Q: Which surface of ubiquitin-related modifier 1 from Dekkera bruxellensis does this 88-residue minibinder cover?

Target: MAGGINVDVEFLGGLDSIFGGLTKAKCIVTRKDNNVPTMRDLLAYIVQNILVDREKDLCVFMQEENVRPGILVLINDTDWELEGELNYKLNNDDLISFTSTLHGG

Starting binder: LARLLMLVRRLFSRRYLGRAVELYREGRLREPVRRAQRFVVEYVREHGEEFEALGGLSDDELARRIIERVMADPEQQRLMREVARAMQ

A: It covers a patch of strands, an acidic loop and a short helix. Binder helix 1 lies against target Leu72, Leu74 and Thr99 and reaches Leu82. Helix 2 follows the target loop from Asp77 to Asp79 and also meets Leu82 and Glu83. All structures and binding outcomes here are predictions from a modeled interface, not measurements.

Q: How does the binder fare with p.Ala2Asp, p.Arg9Gly and p.Tyr24Phe?

A: This variant is predicted to be very harmful. In the starting design, these positions touch target Leu12, Leu72 and Leu82, respectively, but the variant cannot be placed reliably. Glycine may loosen helix 1 and aspartate may suit a leucine neighbor poorly, though neither effect is isolated.

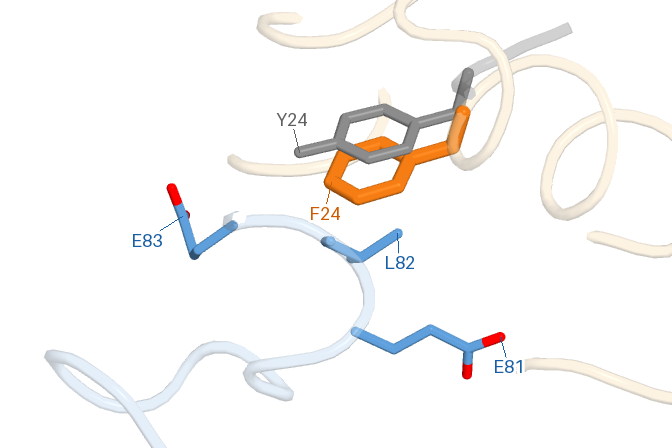
Binder p.Tyr24Phe is overlaid on the earlier pose near target Leu82, with the old side chain gray, the new one orange and target residues blue. These views use one predicted model apiece and draw its polar contacts as dashes; the description keeps to bonds found in a majority of the models.

Q: What about p.Glu42Arg?

A: It is predicted to be helpful and becomes the incumbent, the design that further edits build on. Binder Glu42 in helix 2 puts a negative charge beside target Asp77. Arginine keeps that contact and forms a salt bridge, probably turning repulsion into attraction.

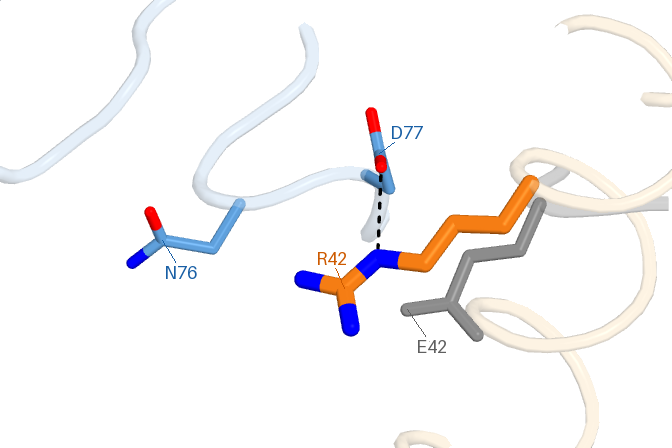
Binder p.Glu42Arg is shown with target Asn76 and Asp77.

Q: And p.Arg38Tyr, one turn away?

A: The variant is expected to be a far weaker binder. Binder Arg38 hydrogen-bonds to target Thr78 and the Asn76 backbone; with tyrosine, no dependable arrangement emerges. A bulky, neutral ring may fit this acidic loop poorly.

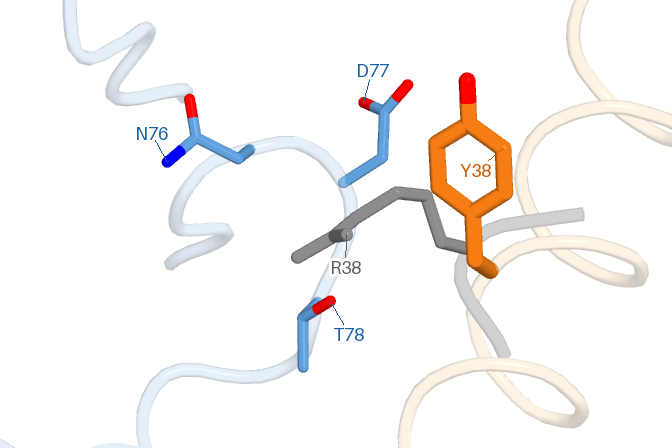
Binder p.Arg38Tyr appears beside target Asn76, Asp77 and Thr78.

Q: What does p.Ala2Leu do?

A: It underperforms badly in silico. Binder Ala2, at the start of helix 1, rests against target Leu12, and the variant's placement is uncertain. There may be too little room for a larger side chain, even a hydrophobic one.

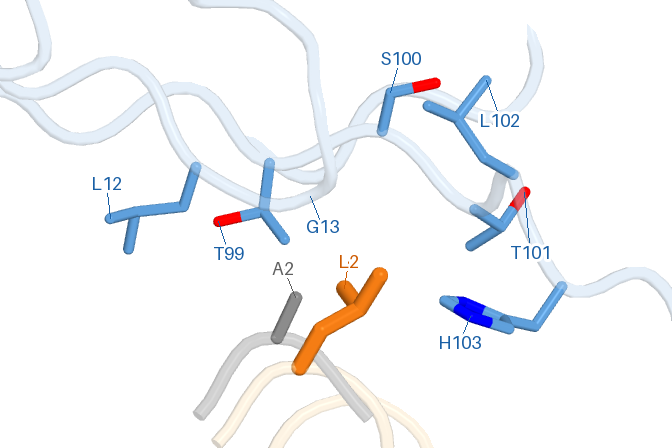
Binder p.Ala2Leu is drawn with target Leu12, Gly13 and Thr99 through His103.

Q: How does p.Met6Arg compare?

A: It is predicted to be harmful. Binder Met6 in helix 1 nestles against target Leu72, Thr99 and Thr101, whereas arginine only grazes Leu72 and Thr101. Binder Gln37 also loses its packing against target Asp79. This patch seems to prefer a nonpolar side chain.

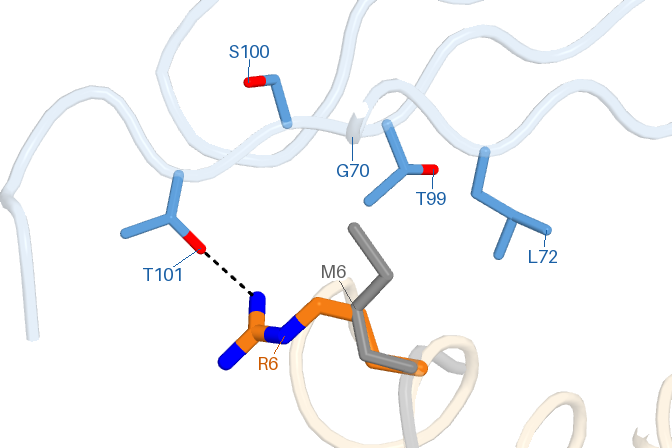
Binder p.Met6Arg is shown with target Leu72, Thr99 and Thr101.

Q: What if p.Met6Arg comes with p.Arg9Pro and p.Arg42Asp?

A: The combination is predicted to be strongly deleterious. In the incumbent, binder Met6 covers target Leu72, while binder Arg9 and Arg42 pair with target Asp79 and Asp77. The variant has no trustworthy pose. Proline could disrupt helix 1 and aspartate could restore repulsion, but their shares are unknown.

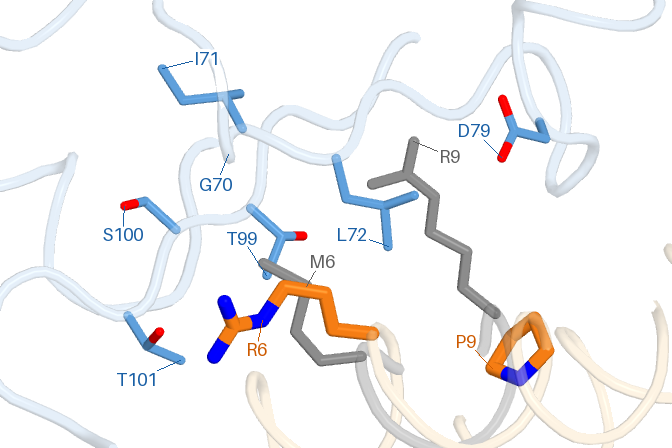
Binder p.Met6Arg and p.Arg9Pro are overlaid on the earlier pose near target Leu72, Asp79 and Thr99.

Q: What comes of p.Leu1Met, p.Val33Thr and p.Arg45Ile?

A: A much weaker binder is expected, with no clear docking position. Beforehand, binder Leu1 touches target Leu12, binder Val33 touches target Leu82, and binder Arg45 forms salt bridges with target Glu10 and Asp77 and a hydrogen bond with Ser97. Isoleucine cannot supply those polar links, although the other edits may also matter.

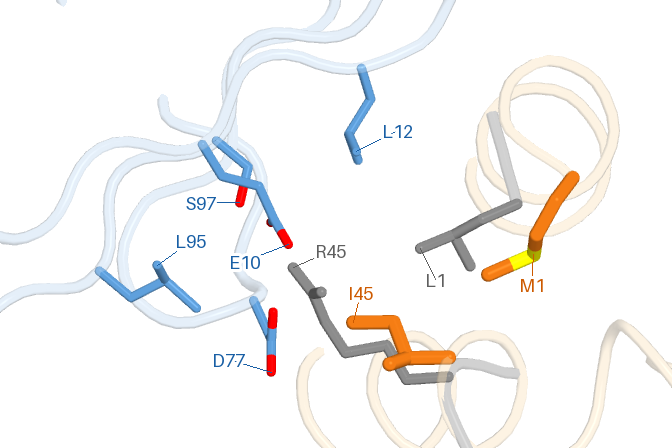
Binder p.Arg45Ile and p.Leu1Met are overlaid on the earlier pose near target Glu10, Leu12, Asp77 and Ser97.

Q: And p.Ser13Met, p.Val21Leu and p.Arg34Lys?

A: This variant outperforms the incumbent in silico and replaces it. Binder positions 13 and 21 in helix 1 have no stable contacts beforehand; now Met13 lies against target Glu81 and Leu82, which binder Leu21 also brushes. Binder Lys34 keeps arginine's contact with target Thr78 and salt bridge to Glu83, and adds Leu82.

Elsewhere, binder Gln37 gains contacts with target Asp77 and Leu82, binder Arg38 trades its bond to target Asn76 for packing against Asp77, and binder Leu5 leaves target Leu74. Fuller burial of target Leu82 is a plausible reason for the gain, but no single edit can take the credit.

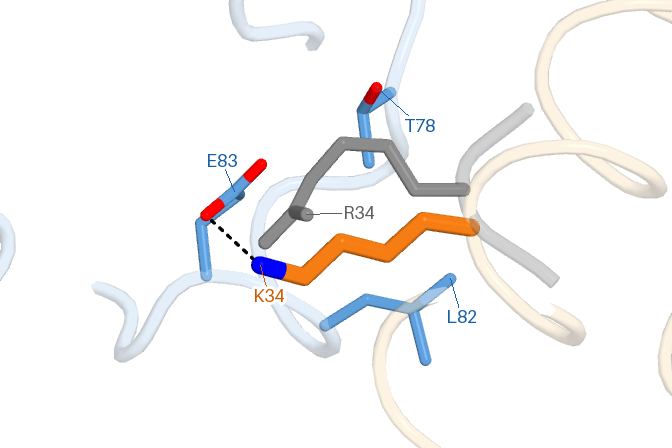
Binder p.Arg34Lys appears with target Thr78, Leu82 and Glu83.

Q: How about p.Met6Arg, p.Arg42Asp and p.Ala84Leu?

A: Together they are predicted to be very harmful, leaving the complex unresolved. They replace binder Met6 at the target's Leu72 patch and remove the partner that binder Arg42 offers target Asp77. Binder Ala84 in helix 4 has no lasting target contact, so the interface edits are the likelier causes.

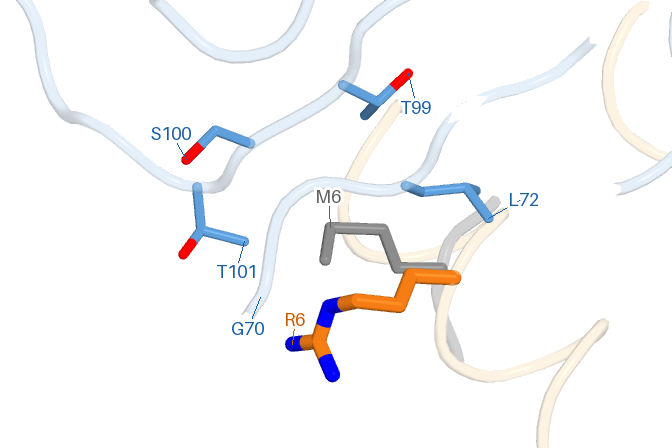
Binder p.Met6Arg is overlaid on the earlier pose near target Leu72 and Thr99 through Thr101.

Q: What happens with p.Tyr24Val, p.Lys34Tyr and p.Val41Lys?

A: The variant underperforms severely in silico. Binder Tyr24 and Lys34 ordinarily flank target Leu82, and binder Val41 meets target Leu74 and Asp77. The new contacts cannot be assigned. Losing the salt bridge to target Glu83 or placing a charge beside target Leu74 could each contribute.

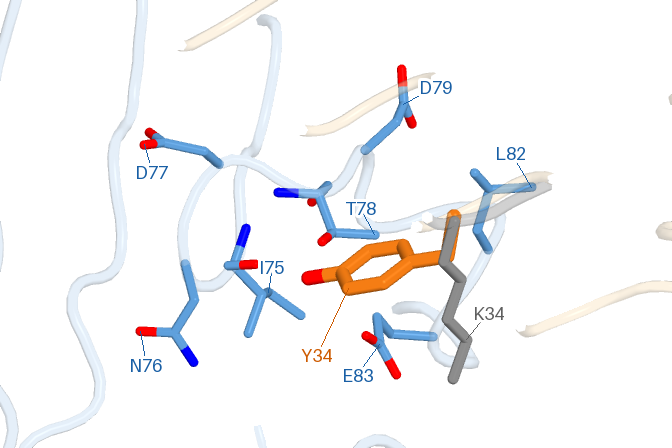
Binder p.Lys34Tyr is overlaid on the earlier pose near target Thr78, Leu82 and Glu83.

Q: And with p.Leu5Val, p.Lys34Arg and p.Arg42His?

A: This is expected to be a far weaker binder, without a reliable pose. In the incumbent, binder Leu5 only skims target Leu12 and Leu72, while binder Lys34 and Arg42 pair with target Glu83 and Asp77. Histidine is shorter than arginine and mostly neutral, so it may lose the latter bridge, but the edits cannot be separated.

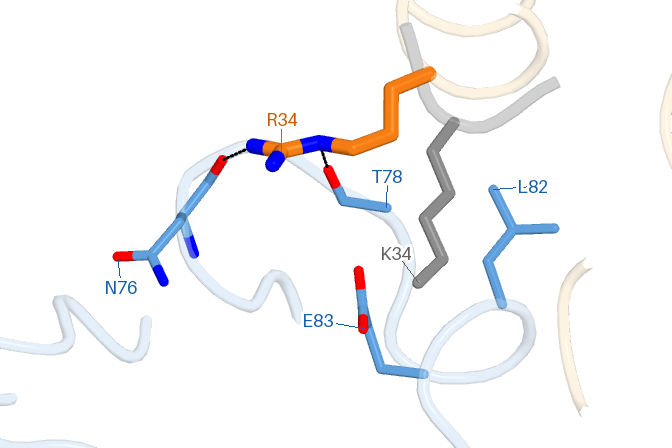
Binder p.Lys34Arg is drawn with target Thr78, Leu82 and Glu83.

Q: What is the effect of p.Arg9Glu?

A: It is predicted to be beneficial and is carried forward. Binder Arg9 in helix 1 touches target Leu72 and forms a salt bridge with Asp79. Glutamate lies against both, bringing like charges together. The contacts do not explain this gain.

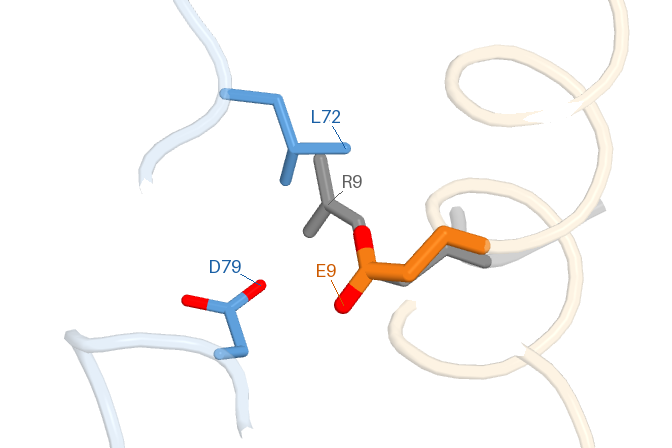
Binder p.Arg9Glu is shown with target Leu72 and Asp79.

Q: And next door, p.Arg10Glu?

A: That edit is predicted to be neutral, so the incumbent stays. Binder Arg10 hydrogen-bonds to the backbone of target Gly70, whereas glutamate makes no persistent contact. The bond appears dispensable.

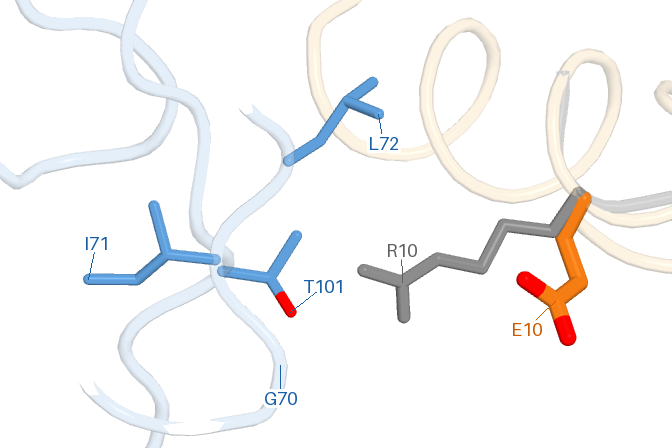
Binder p.Arg10Glu appears near target Gly70, Ile71 and Leu72.

Q: How does p.Arg38Ala fare?

A: It underperforms in silico. Alanine still touches target Asp77 but loses the hydrogen bond to Thr78. Since tyrosine also fares poorly here, the loop probably favors arginine's flexible reach, positive charge and hydrogen-bond donors.

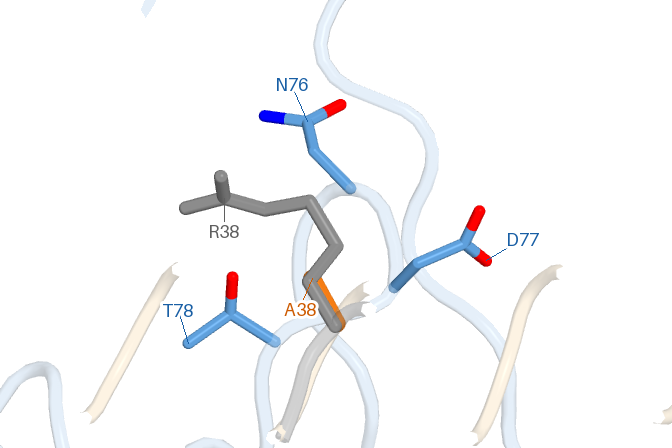
Binder p.Arg38Ala is drawn beside target Asn76, Asp77 and Thr78.

Q: What about p.Tyr24Glu?

A: It is predicted to be harmless, but brings no gain and is not kept. Binder Tyr24 in helix 1 leans on target Leu82 and hydrogen-bonds to its backbone; glutamate does neither consistently. Other binder residues may cover that leucine well enough.

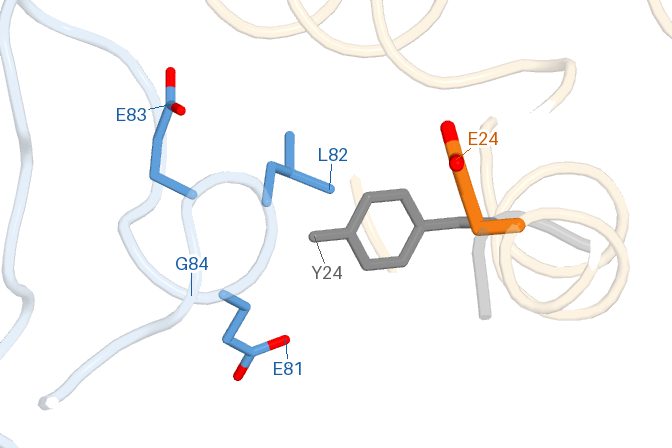
Binder p.Tyr24Glu is shown near target Glu81, Leu82 and Glu83.

Q: What do p.Met6Ile, p.Glu26Asn and p.Arg85Glu do together?

A: They are expected to give a stronger binder, which becomes the incumbent. Binder Ile6 keeps methionine's contacts with target Leu72, Thr99 and Ser100 but drops Thr101. Binder Leu5 settles against target Leu72, and binder Ala2 leaves target Leu12. Binder positions 26, in a loop, and 85, in helix 4, have no regular target contact before or after. Branched isoleucine may fit the strands better, though indirect effects of the other edits remain possible.

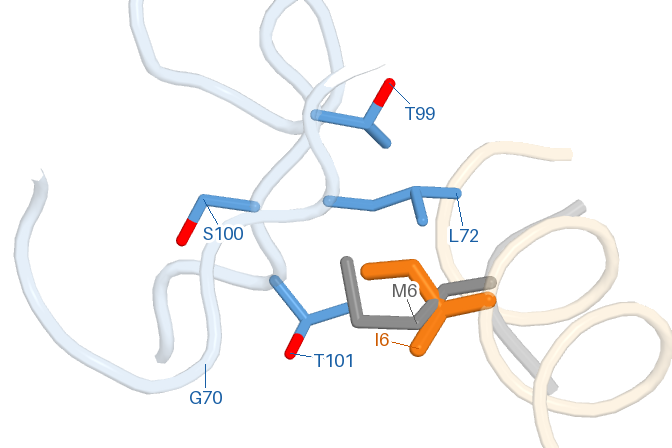
Binder p.Met6Ile appears with target Leu72, Thr99, Ser100 and Thr101.

Q: How about p.Glu9Arg, p.Lys34Arg and p.Arg42Asp?

A: The set is predicted to be highly deleterious, and no credible pose results. Two edits restore the binder's original arginines, facing target Asp79 and Glu83. The third puts an acid where binder Arg42 bonds to target Asp77 and the Asn76 backbone. Repulsion would fit every variant containing p.Arg42Asp, though none isolates it.

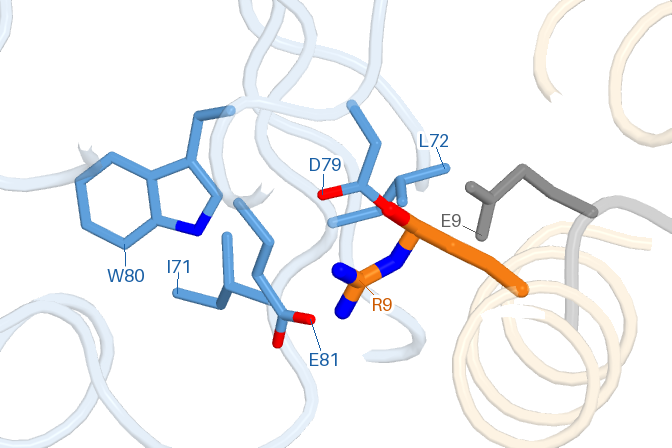
Binder p.Glu9Arg is drawn with target Leu72 and Asp79.

Q: What does p.Ile6Leu change?

A: It is predicted to be neutral, and isoleucine stays. Leucine retains target Leu72 but loses Thr99 and Ser100. Binder Ala2 regains target Leu12 as binder Leu5 slips off target Leu72, so the shifts may offset one another.

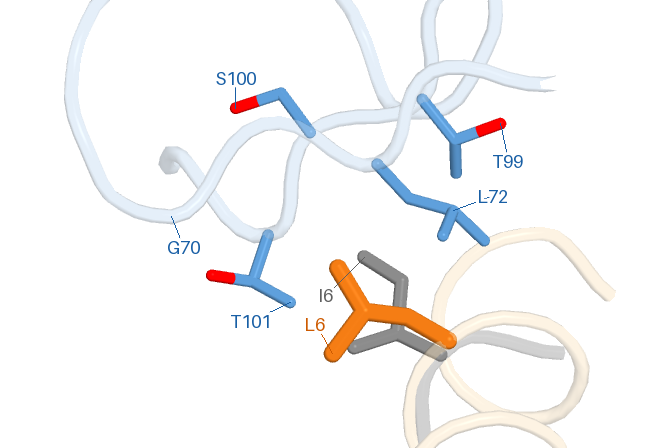
Binder p.Ile6Leu is shown with target Leu72, Thr99 and Ser100.

Q: And p.Tyr24Leu, p.Arg38Tyr and p.Arg45Tyr?

A: In silico, this variant underperforms by a wide margin, and its contacts are uncertain. In the incumbent, binder Tyr24 touches target Leu82, while binder Arg38 and Arg45 both engage target Asp77. Removing two positive charges there is a plausible cause, and p.Arg38Tyr alone is already predicted to be very harmful.

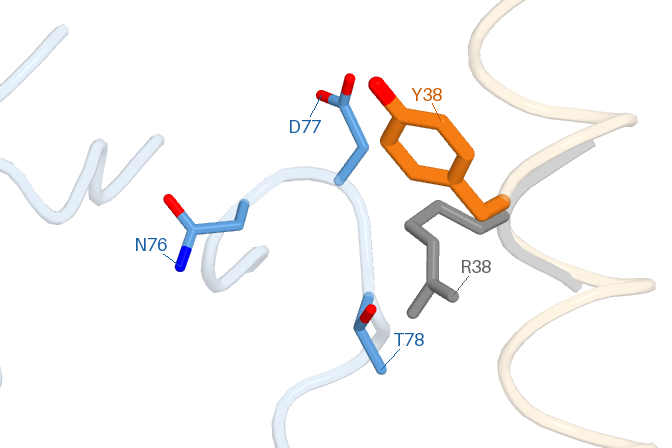
Binder p.Arg38Tyr is overlaid on the earlier pose near target Asn76, Asp77 and Thr78.

Q: Which design is best overall?

A: The incumbent carrying p.Met6Ile, p.Arg9Glu, p.Ser13Met, p.Val21Leu, p.Glu26Asn, p.Arg34Lys, p.Glu42Arg and p.Arg85Glu. It is expected to be a far stronger binder than the start, and its interface is modeled with confidence.

Final binder: LARLLILVERLFMRRYLGRALELYRNGRLREPVKRAQRFVVRYVREHGEEFEALGGLSDDELARRIIERVMADPEQQRLMREVAEAMQ

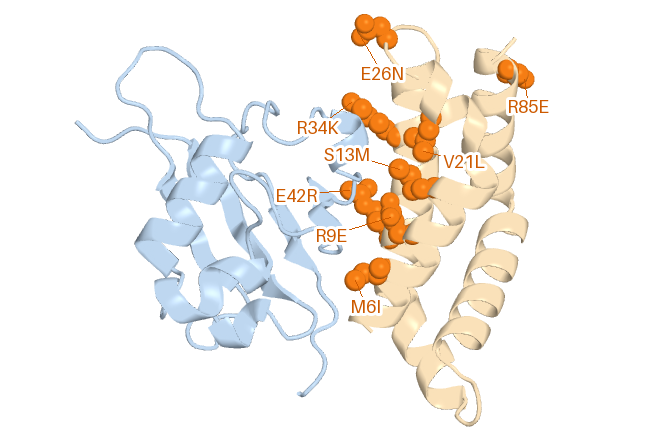
The final complex shows the target in pale blue and the binder in pale orange, with side chains that differ from the start as orange spheres.

Q: What does this target want from a binder?

A: The predictions favor a positive face on helix 2, with binder Arg38, Arg42 and Arg45 gathered around target Asp77 and binder Lys34 paired with target Glu83. Single edits support the arginines at 38 and 42; evidence for 34 and 45 comes from contacts and combined edits. Binder Gln37 bonds to the target loop's backbone, and binder Val41 covers target Leu74.

They also favor nonpolar cover for two other target leucines: isoleucine or leucine at binder position 6 over target Leu72, and binder Met13 and Val33 around target Leu82. Glutamate is preferred to arginine at binder position 9 for unclear reasons, while positions 10 and 24 each tolerate it.

On the binder, the predictions argue against an acid at 42, tyrosine or alanine at 38, arginine at 6 and leucine at 2. Glycine or proline within helix 1 also looks risky, although both appear only alongside other edits.